The target is ADP-ribosyl-(dinitrogen reductase) hydrolase.

Target sequence: MAQSATPNLQISPSVQQKLAGKKPPVKQDEILQCFANREGKFLLDTREDHKSDPPTRWFIAETNFGRKLKIAFIPRGAVVTIRTAYDPNDDELRIYNKHGMQTN

Starting nanobody binder, numbered sequentially along the chain: EVQLVESGGGVVQPGGSLRLSCAASGFTVSSANMYWYRQAAGIERELIASITRGGNIDYVDSVKGRFTISRDNSENTMYLQMNSLRAEDTGLYYCASKLRSGGGRLDGTTYWGQGTLVTVSS

A model of the two together, with the target as the first chain:
Amino acid sequence: MAQSATPNLQISPSVQQKLAGKKPPVKQDEILQCFANREGKFLLDTREDHKSDPPTRWFIAETNFGRKLKIAFIPRGAVVTIRTAYDPNDDELRIYNKHGMQTN
Amino acid sequence: EVQLVESGGGVVQPGGSLRLSCAASGFTVSSANMYWYRQAAGIERELIASITRGGNIDYVDSVKGRFTISRDNSENTMYLQMNSLRAEDTGLYYCASKLRSGGGRLDGTTYWGQGTLVTVSS
């Protein structure tokens, strides 16, 4: 029913290995769930190495079981290329609540 | 005041079925992420099923295909239909809800019910 709200993910083998090495590991299904459960905006990654075109974007959302993940990706139309995904620290949550969750 | 009250537990034979209810007050079930957990003796509480406020549903592998989570907004109640019950499903079943903090933040408070006991035995 909600399948149309979920993008097609491109995850390179090297990124797949990086995600599997997270603690706990980050599964592709968890990334899809975060896109489907997103309530905030996509923010731009403005750090110094912003050479990607289009620019890297990121957001924080919860998996279906409530795990918070920061997802960094490059949009390419109907497909997104995943750069990384991991459990955010408190500073990243604070930034996202301030800039990404701009509701009342 | 937020309250969650589970009911519907009991004794059932292997292969049997039970329906658990989680009656909510102080919030609307469709506005929260809601969860079922279970706890067997001597084991940590295990999350087994979820339904997000957006209606996305998920299960752990051990119950997938046998358990069904649902909610009824008119009764303000979440349900867990448990079919094909096994001895290892025995335990205390809790519902939980995660309500967001004000201001649209990702932060939230988790509220718990008292639990309802399910015993699967021949």

All structures here are predicted, and every binding outcome is computed from them rather than measured.

## Variant 1: Arg105Gly

The starting design is the first reference, and its Arg105, in CDR3, rests against target Asn97. Is predicted binding worse or better with Arg105Gly?

Result: Better, and this variant becomes the reference. Gly105 only grazes target Asn97, so added contact does not explain the gain. The loop may benefit from glycine's flexibility or from shedding a long, positive side chain.

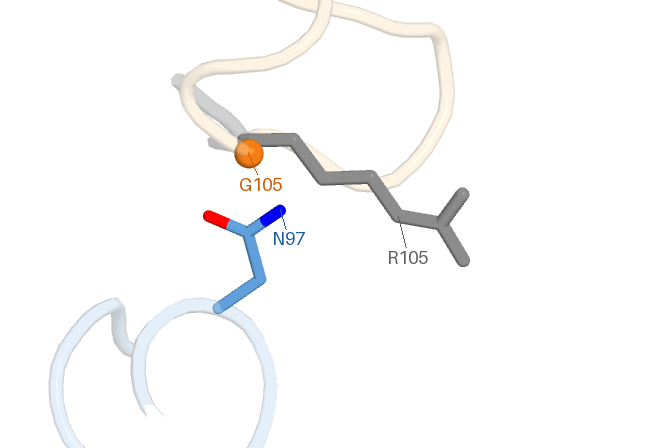
Arg105Gly beside target Asn97, with the old side chain in gray, the new residue in orange and the target in blue. Here and below, any dashes link polar atoms that lie close in one sampled model; only those that persist from model to model count as bonds in the text.

## Variant 2: Gly102Arg + Gly103Arg + Gly105Lys

In the binder's CDR3, Gly102 and Gly103 make no lasting contact, while Gly105 brushes target Asn97. Is Gly102Arg + Gly103Arg + Gly105Lys a good idea or a bad one for binding?

Result: A bad idea; predicted binding drops, and the reference stays. Binder Arg102 finds no steady partner, Arg103 grazes target Thr103, and Lys105 leans on target Asn97. These contacts may not repay the flexibility lost with the glycines.

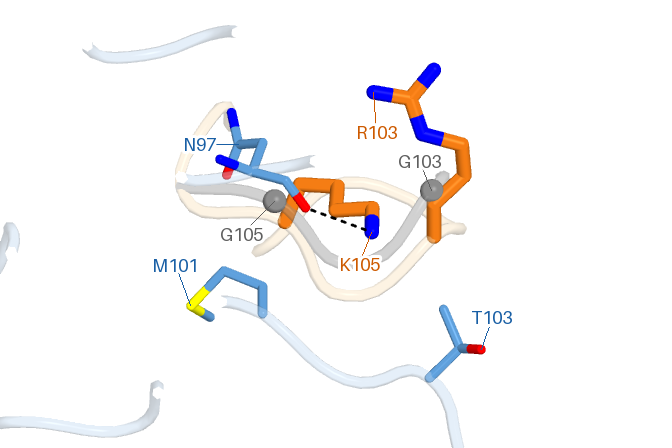
Gly105Lys and Gly103Arg with target Asn97, Met101 and Thr103.

## Variant 3: Arg53Leu

Binder Arg53, in CDR2, lies against target Glu39 and forms a salt bridge with it. Is there any binding benefit from Arg53Leu?

Result: None. It is a predicted liability and is dropped. Leu53 hardly reaches target Glu39, and the lost charge pairing probably explains the decline. Binder Arg100 gains a salt bridge to target Glu62 but also nears the target's positive Lys68.

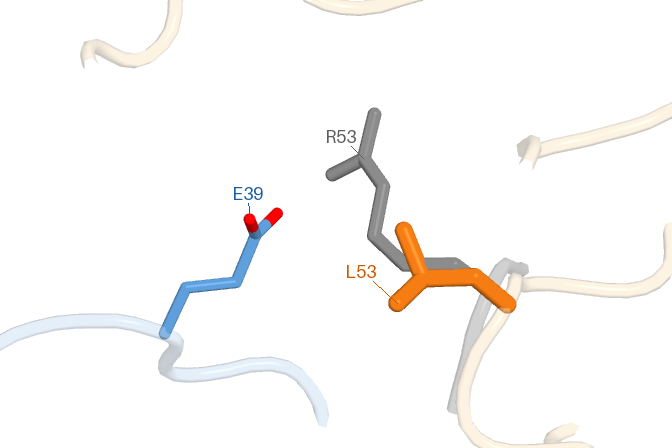
Arg53Leu with target Glu39.

## Variant 4: Arg53His

Does Arg53His, which replaces the same binder partner of target Glu39, improve or worsen binding?

Result: It worsens predicted binding sharply, so Arg53 stays. No reliable bound arrangement emerges. Histidine is shorter and mostly uncharged at neutral pH, so it probably cannot keep the salt bridge, though that does not explain why it fares worse than leucine.

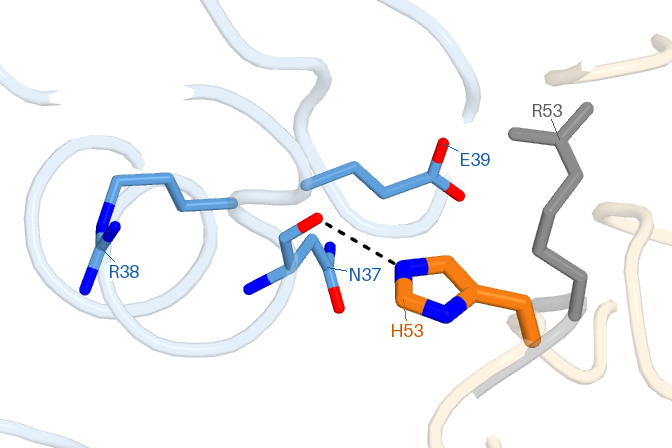
Arg53His with target Asn37, Arg38 and Glu39.

## Variant 5: Asn56Arg + Asp58Gly + Gly103Leu

In CDR2, binder Asn56 hydrogen-bonds to target Asn37, while binder Asp58 hydrogen-bonds to target Gln33 and Asn64 and sits against Asn64 and Phe65. CDR3's Gly103 has no steady partner. Is predicted binding worse or better with Asn56Arg + Asp58Gly + Gly103Leu?

Result: Far worse, and the reference stands. The binder cannot be placed with confidence. Disruption of CDR2's hydrogen bonds is a plausible cause, but no single change can be blamed.

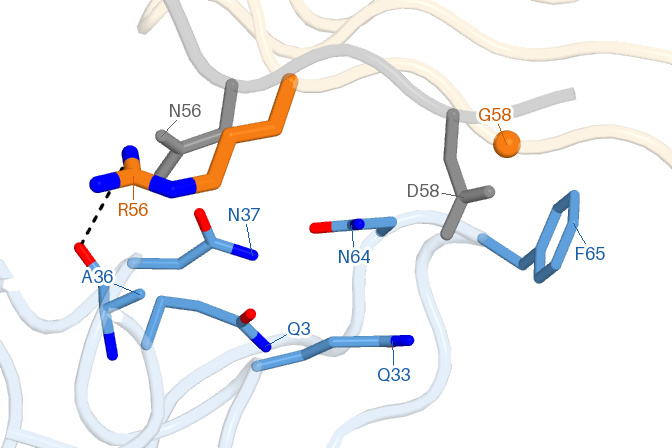
Asn56Arg and Asp58Gly with target Gln33, Asn37, Asn64 and Phe65.

## Variant 6: Leu106Asp

Binder Leu106, in CDR3, nestles among target Ile60, Leu93, Tyr96 and Met101, with backbone hydrogen bonds to target Lys68 and Asn97. Is Leu106Asp a good idea or a bad one?

Result: A bad idea; predicted binding falls steeply, and leucine is kept. The modelled complex is too uncertain to show contacts. A short, charged side chain is probably costly to bury in this hydrophobic patch.

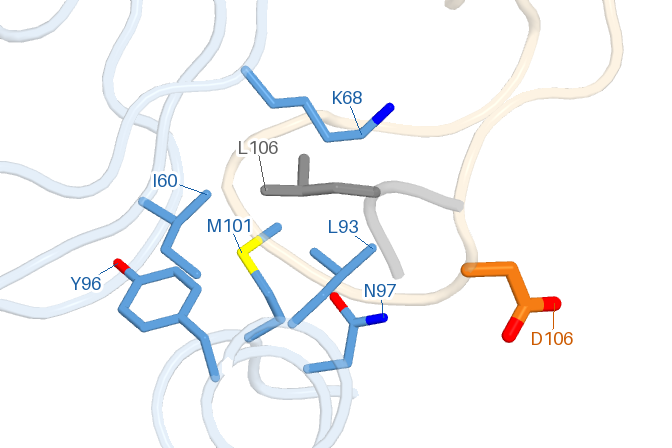
Leu106Asp laid onto the reference's pose, with target Ile60, Leu93, Tyr96 and Met101.

## Variant 7: Ser50Gly + Ile57Glu + Arg100Glu

In CDR2, Ser50 hydrogen-bonds to the backbone of target Asn64 and touches target Phe65, while binder Ile57 grazes that same Asn64. CDR3's Arg100 forms a salt bridge with target Glu39. Is there any benefit from Ser50Gly + Ile57Glu + Arg100Glu?

Result: None. The set is a large predicted liability, yields no dependable pose and is discarded. Binder Glu100 may repel target Glu39, and glycine lacks serine's hydroxyl, but the effects cannot be separated.

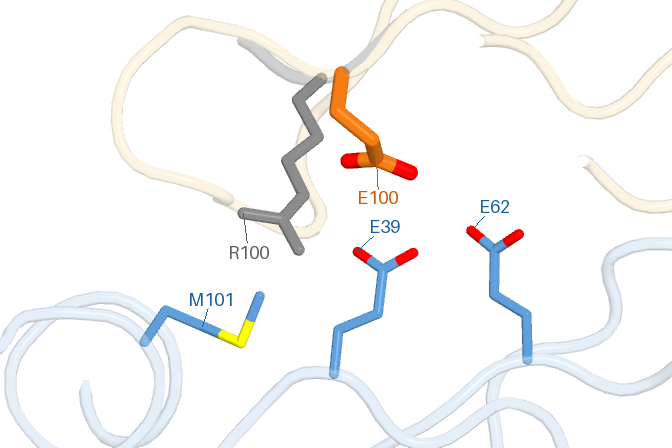
Arg100Glu with target Glu39, Glu62 and Met101.

## Variant 8: Arg53Asn

The reference still pairs its Arg53 with target Glu39. Can you tell whether Arg53Asn improves or worsens binding?

Result: It worsens predicted binding and is not kept. Asn53 makes no lasting contact, and binder Asn33 loses its hydrogen bond to target Glu62. Together with leucine and histidine, this suggests the position needs both reach and positive charge.

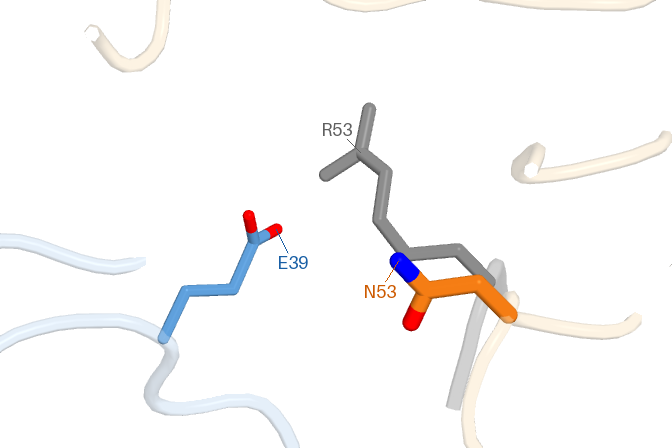
Arg53Asn with target Glu39.

## Variant 9: Gly54Arg + Gly102Arg + Gly105Lys

Binder Gly54, in CDR2, and Gly102, in CDR3, have no steady partners, and Gly105 skims target Asn97. Is predicted binding worse or better with Gly54Arg + Gly102Arg + Gly105Lys?

Result: Better, and all three changes enter the reference. Arg54 lies against target Asn37 and hydrogen-bonds to the backbone of target Arg38. Binder Thr52 gains a hydrogen bond to target Asn37 and settles against it and Asn64. In CDR3, Arg102 stays free and Lys105 meets target Asn97. Gly54Arg is the likeliest contributor, since the other two changes also appear in variant 2, but it is not tested alone.

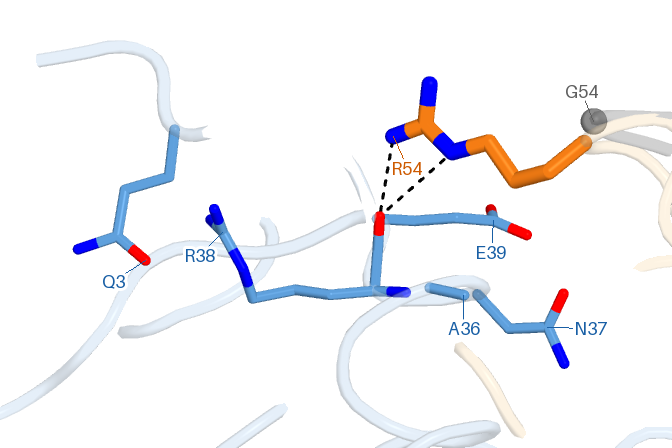
Gly54Arg with target Ala36, Asn37, Arg38 and Glu39.

## Variant 10: Arg53Lys + Asp58Gln + Arg100Thr

Binder Arg53 and Arg100 both form salt bridges with target Glu39, and binder Asp58 hydrogen-bonds to target Gln33 and Asn64. Is Arg53Lys + Asp58Gln + Arg100Thr a good idea or a bad one?

Result: A bad idea; modelled binding drops heavily, and the reference holds. Lys53 keeps its salt bridge, but Thr100 forms none and merely brushes target Glu62. Gln58 retains the hydrogen bond to target Gln33 but not to Asn64, and binder Asn56 loses its bond to the backbone of target Ala36. These polar losses probably add up.

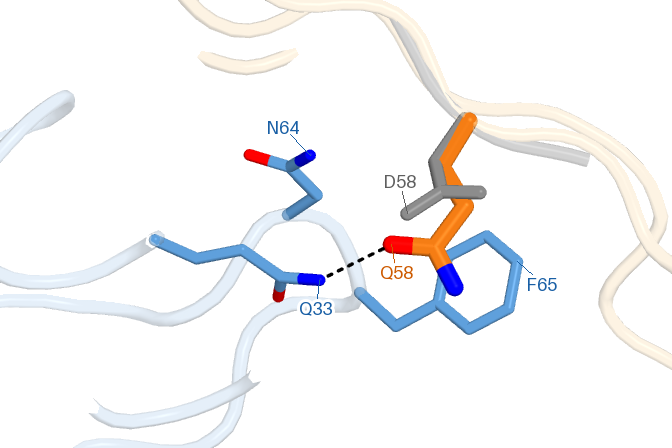
Asp58Gln with target Gln33, Asn64 and Phe65.

## Variant 11: Lys98Arg + Gly103Arg + Thr109Pro

In CDR3, Lys98 forms a salt bridge with target Glu62 near the target's like-charged Lys68. Binder Gly103 and Thr109 make no lasting contact. Is there any benefit from Lys98Arg + Gly103Arg + Thr109Pro?

Result: None. The set is a predicted liability and is left behind. Arg98 preserves the salt bridge, Arg103 and Pro109 find no partners, and framework Val60 loses contact with target Phe65. Proline may strain the loop, but the contacts do not identify a cause.

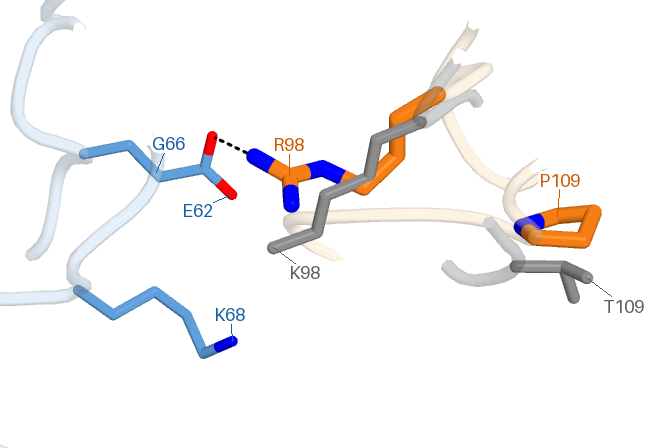
Lys98Arg and Thr109Pro with target Glu62, Gly66 and Lys68.

## Variant 12: Ser50Ile

Binder Ser50 sits against target Phe65 and hydrogen-bonds to the backbone of target Asn64. Does Ser50Ile improve or worsen binding?

Result: It greatly worsens predicted binding, so serine stays. Ile50 touches both target residues but lacks the hydrogen bond, and binder Tyr35 and Val60 lose their hold on target Phe65. The branched side chain probably crowds this snug site. A new salt bridge from binder Asp107 to target Lys68 does not compensate.

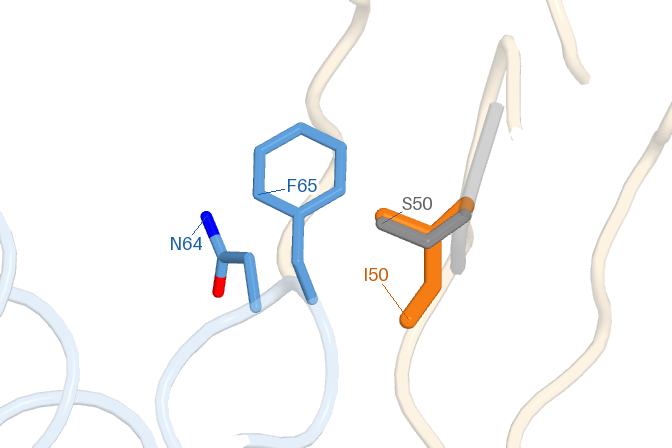
Ser50Ile with target Asn64 and Phe65.

## Variant 13: Lys105Gly

The reference's Lys105 rests on target Asn97. Is predicted binding worse or better with Lys105Gly?

Result: Better, making this the new reference. Gly105 scarcely meets target Asn97, but binder Leu106 gains a backbone hydrogen bond to target Lys68. As in variant 1, glycine outperforms a long, positive residue, perhaps by letting the neighboring backbone settle against the target.

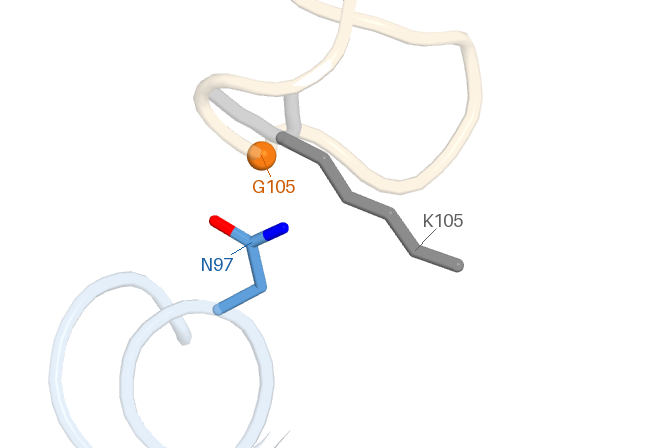
Lys105Gly with target Asn97.

## Variant 14: Gly104Phe + Gly105Arg + Leu106Phe

Binder Gly104 and Gly105 lightly touch target Met101 and Asn97, respectively, while Leu106 fits against target Ile60, Tyr96 and Met101. Is Gly104Phe + Gly105Arg + Leu106Phe a good idea or a bad one?

Result: A bad idea; expected binding falls sharply, and none is kept. Phe104 and Arg105 make only glancing contacts. Phe106 lies against target Ile60, Ala61, Glu62, Lys68 and Leu93 without leucine's backbone hydrogen bonds, and binder Asp107 loses its bond to target Asn97. The combined bulk may unseat the loop.

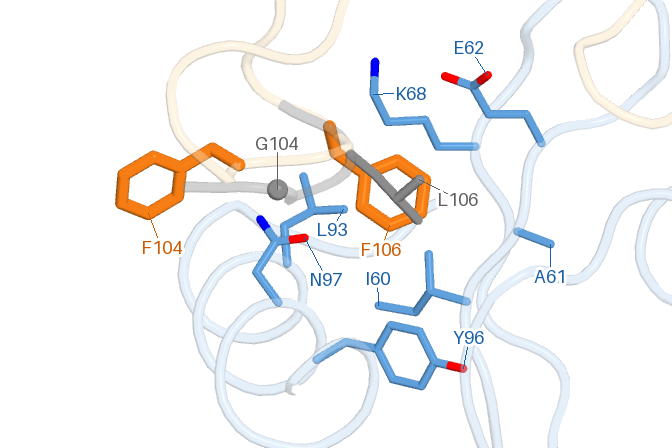
Leu106Phe and Gly104Phe with target Ile60, Glu62, Lys68, Leu93 and Asn97.

## Variant 15: Asn33Tyr + Ser50Tyr + Asp58Gln

Hydrogen bonds link binder Asn33, in CDR1, to target Glu62, binder Ser50 to the backbone of target Asn64, and binder Asp58 to target Gln33 and Asn64. Is there any benefit from Asn33Tyr + Ser50Tyr + Asp58Gln?

Result: None. The set is a severe predicted liability, and the reference remains. With no trustworthy pose, the cause is uncertain, but larger side chains may not fit where compact polar ones did.

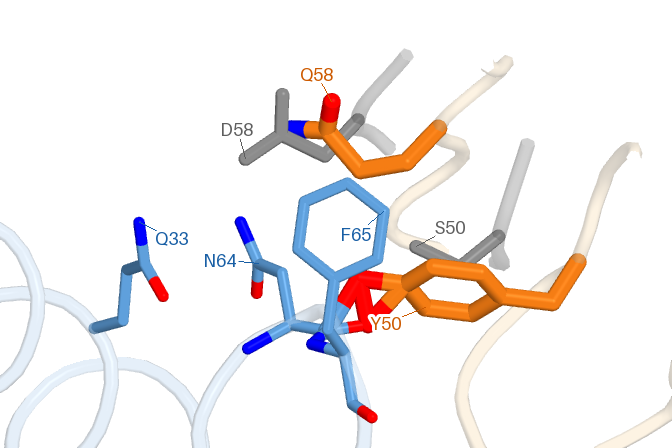
Ser50Tyr and Asp58Gln with target Gln33, Asn64 and Phe65.

## Variant 16: Asn33Asp

Binder Asn33 hydrogen-bonds to target Glu62. Can you tell whether Asn33Asp improves or worsens binding?

Result: It worsens computed binding by a wide margin and is rejected. Aspartate has nearly the same shape, but puts a negative charge in place of a hydrogen-bond donor beside target Glu62, probably causing repulsion. Binder Asp107 also loses its bond to target Asn97. Binder Arg100 gains a salt bridge to target Glu62, and binder Leu106 reaches target Leu93, without offsetting the loss.

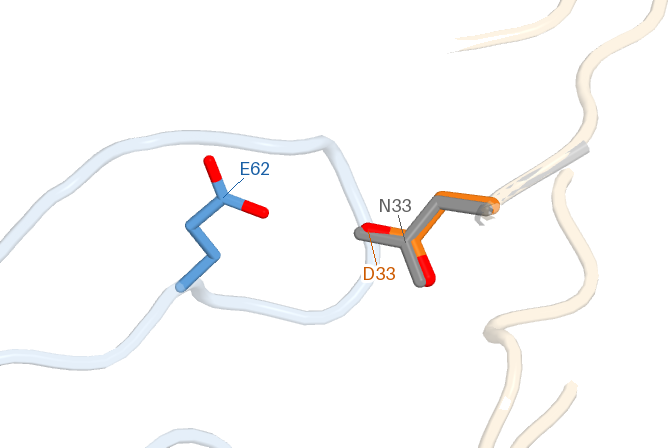
Asn33Asp with target Glu62.

## Variant 17: Ile57Glu + Gly105Ala + Leu106Arg

Binder Ile57 and Gly105 graze target Asn64 and Asn97, respectively, and binder Leu106 occupies the hydrophobic patch. Is predicted binding worse or better with Ile57Glu + Gly105Ala + Leu106Arg?

Result: Worse, so the reference is unchanged. Glu57 still only skims target Asn64, while Ala105 takes over the backbone hydrogen bonds to target Lys68 and Asn97. Arg106 forms a salt bridge with target Asp90 and touches Leu93, but leaves target Ile60, Tyr96 and Met101. Binder Asp107 trades its bond to target Asn97 for a salt bridge to target Lys68, close to the like-charged Glu62, and binder Tyr35 parts from target Phe65. Lost hydrophobic packing may outweigh the new charge pairs.

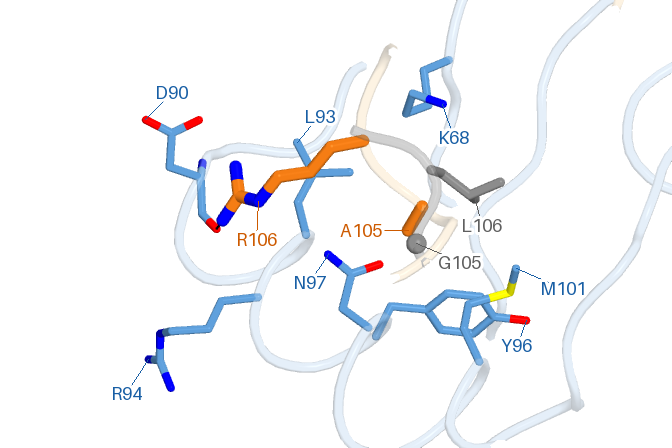
Leu106Arg and Gly105Ala with target Lys68, Asp90, Leu93 and Asn97.

## What does this target want from a binder?

Variant 13 is the best design overall, with far better predicted binding than the start. It carries Gly54Arg + Gly102Arg + Arg105Gly, and its interface is modelled with confidence.

Final sequence: EVQLVESGGGVVQPGGSLRLSCAASGFTVSSANMYWYRQAAGIERELIASITRRGNIDYVDSVKGRFTISRDNSENTMYLQMNSLRAEDTGLYYCASKLRSRGGGLDGTTYWGQGTLVTVSS

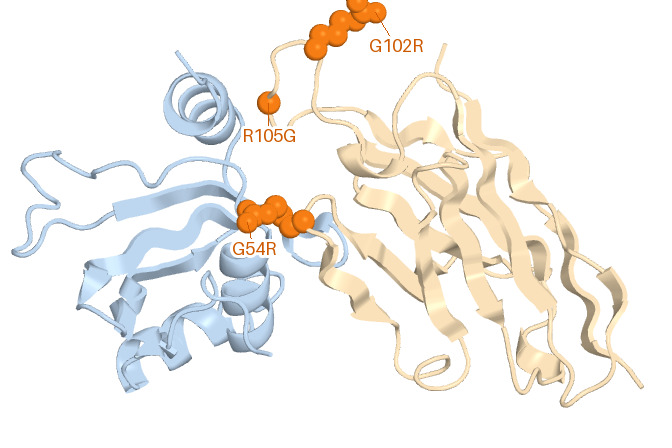
The final complex, with the target in pale blue, the binder in pale orange and side chains that differ from the start as orange spheres.

The predictions favor positive charges and hydrogen-bond donors opposite the target's glutamates: binder Arg53 and Arg100 at target Glu39, and binder Lys98 and Asn33 at target Glu62. Around target Asn37, they favor polar Thr52 and Asn56 on the binder, probably helped by Arg54. Target Asn64 and Phe65 are best served by the binder's compact Ser50 and Asp58, with its Tyr35, Leu47 and Val60 around the aromatic ring.

In CDR3, the predictions favor leucine at 106 against target Ile60, Tyr96 and Met101, and glycine at 105, with binder Asp107 hydrogen-bonding to target Asn97. Binder Arg102 has no demonstrated role.

On the binder, they disfavor negative charge at 33 or 106, neutral replacements at 53, bulk at 50 and long, positive side chains at 105. Combined changes also suggest caution about replacing Asp58 or Arg100, or enlarging Leu106.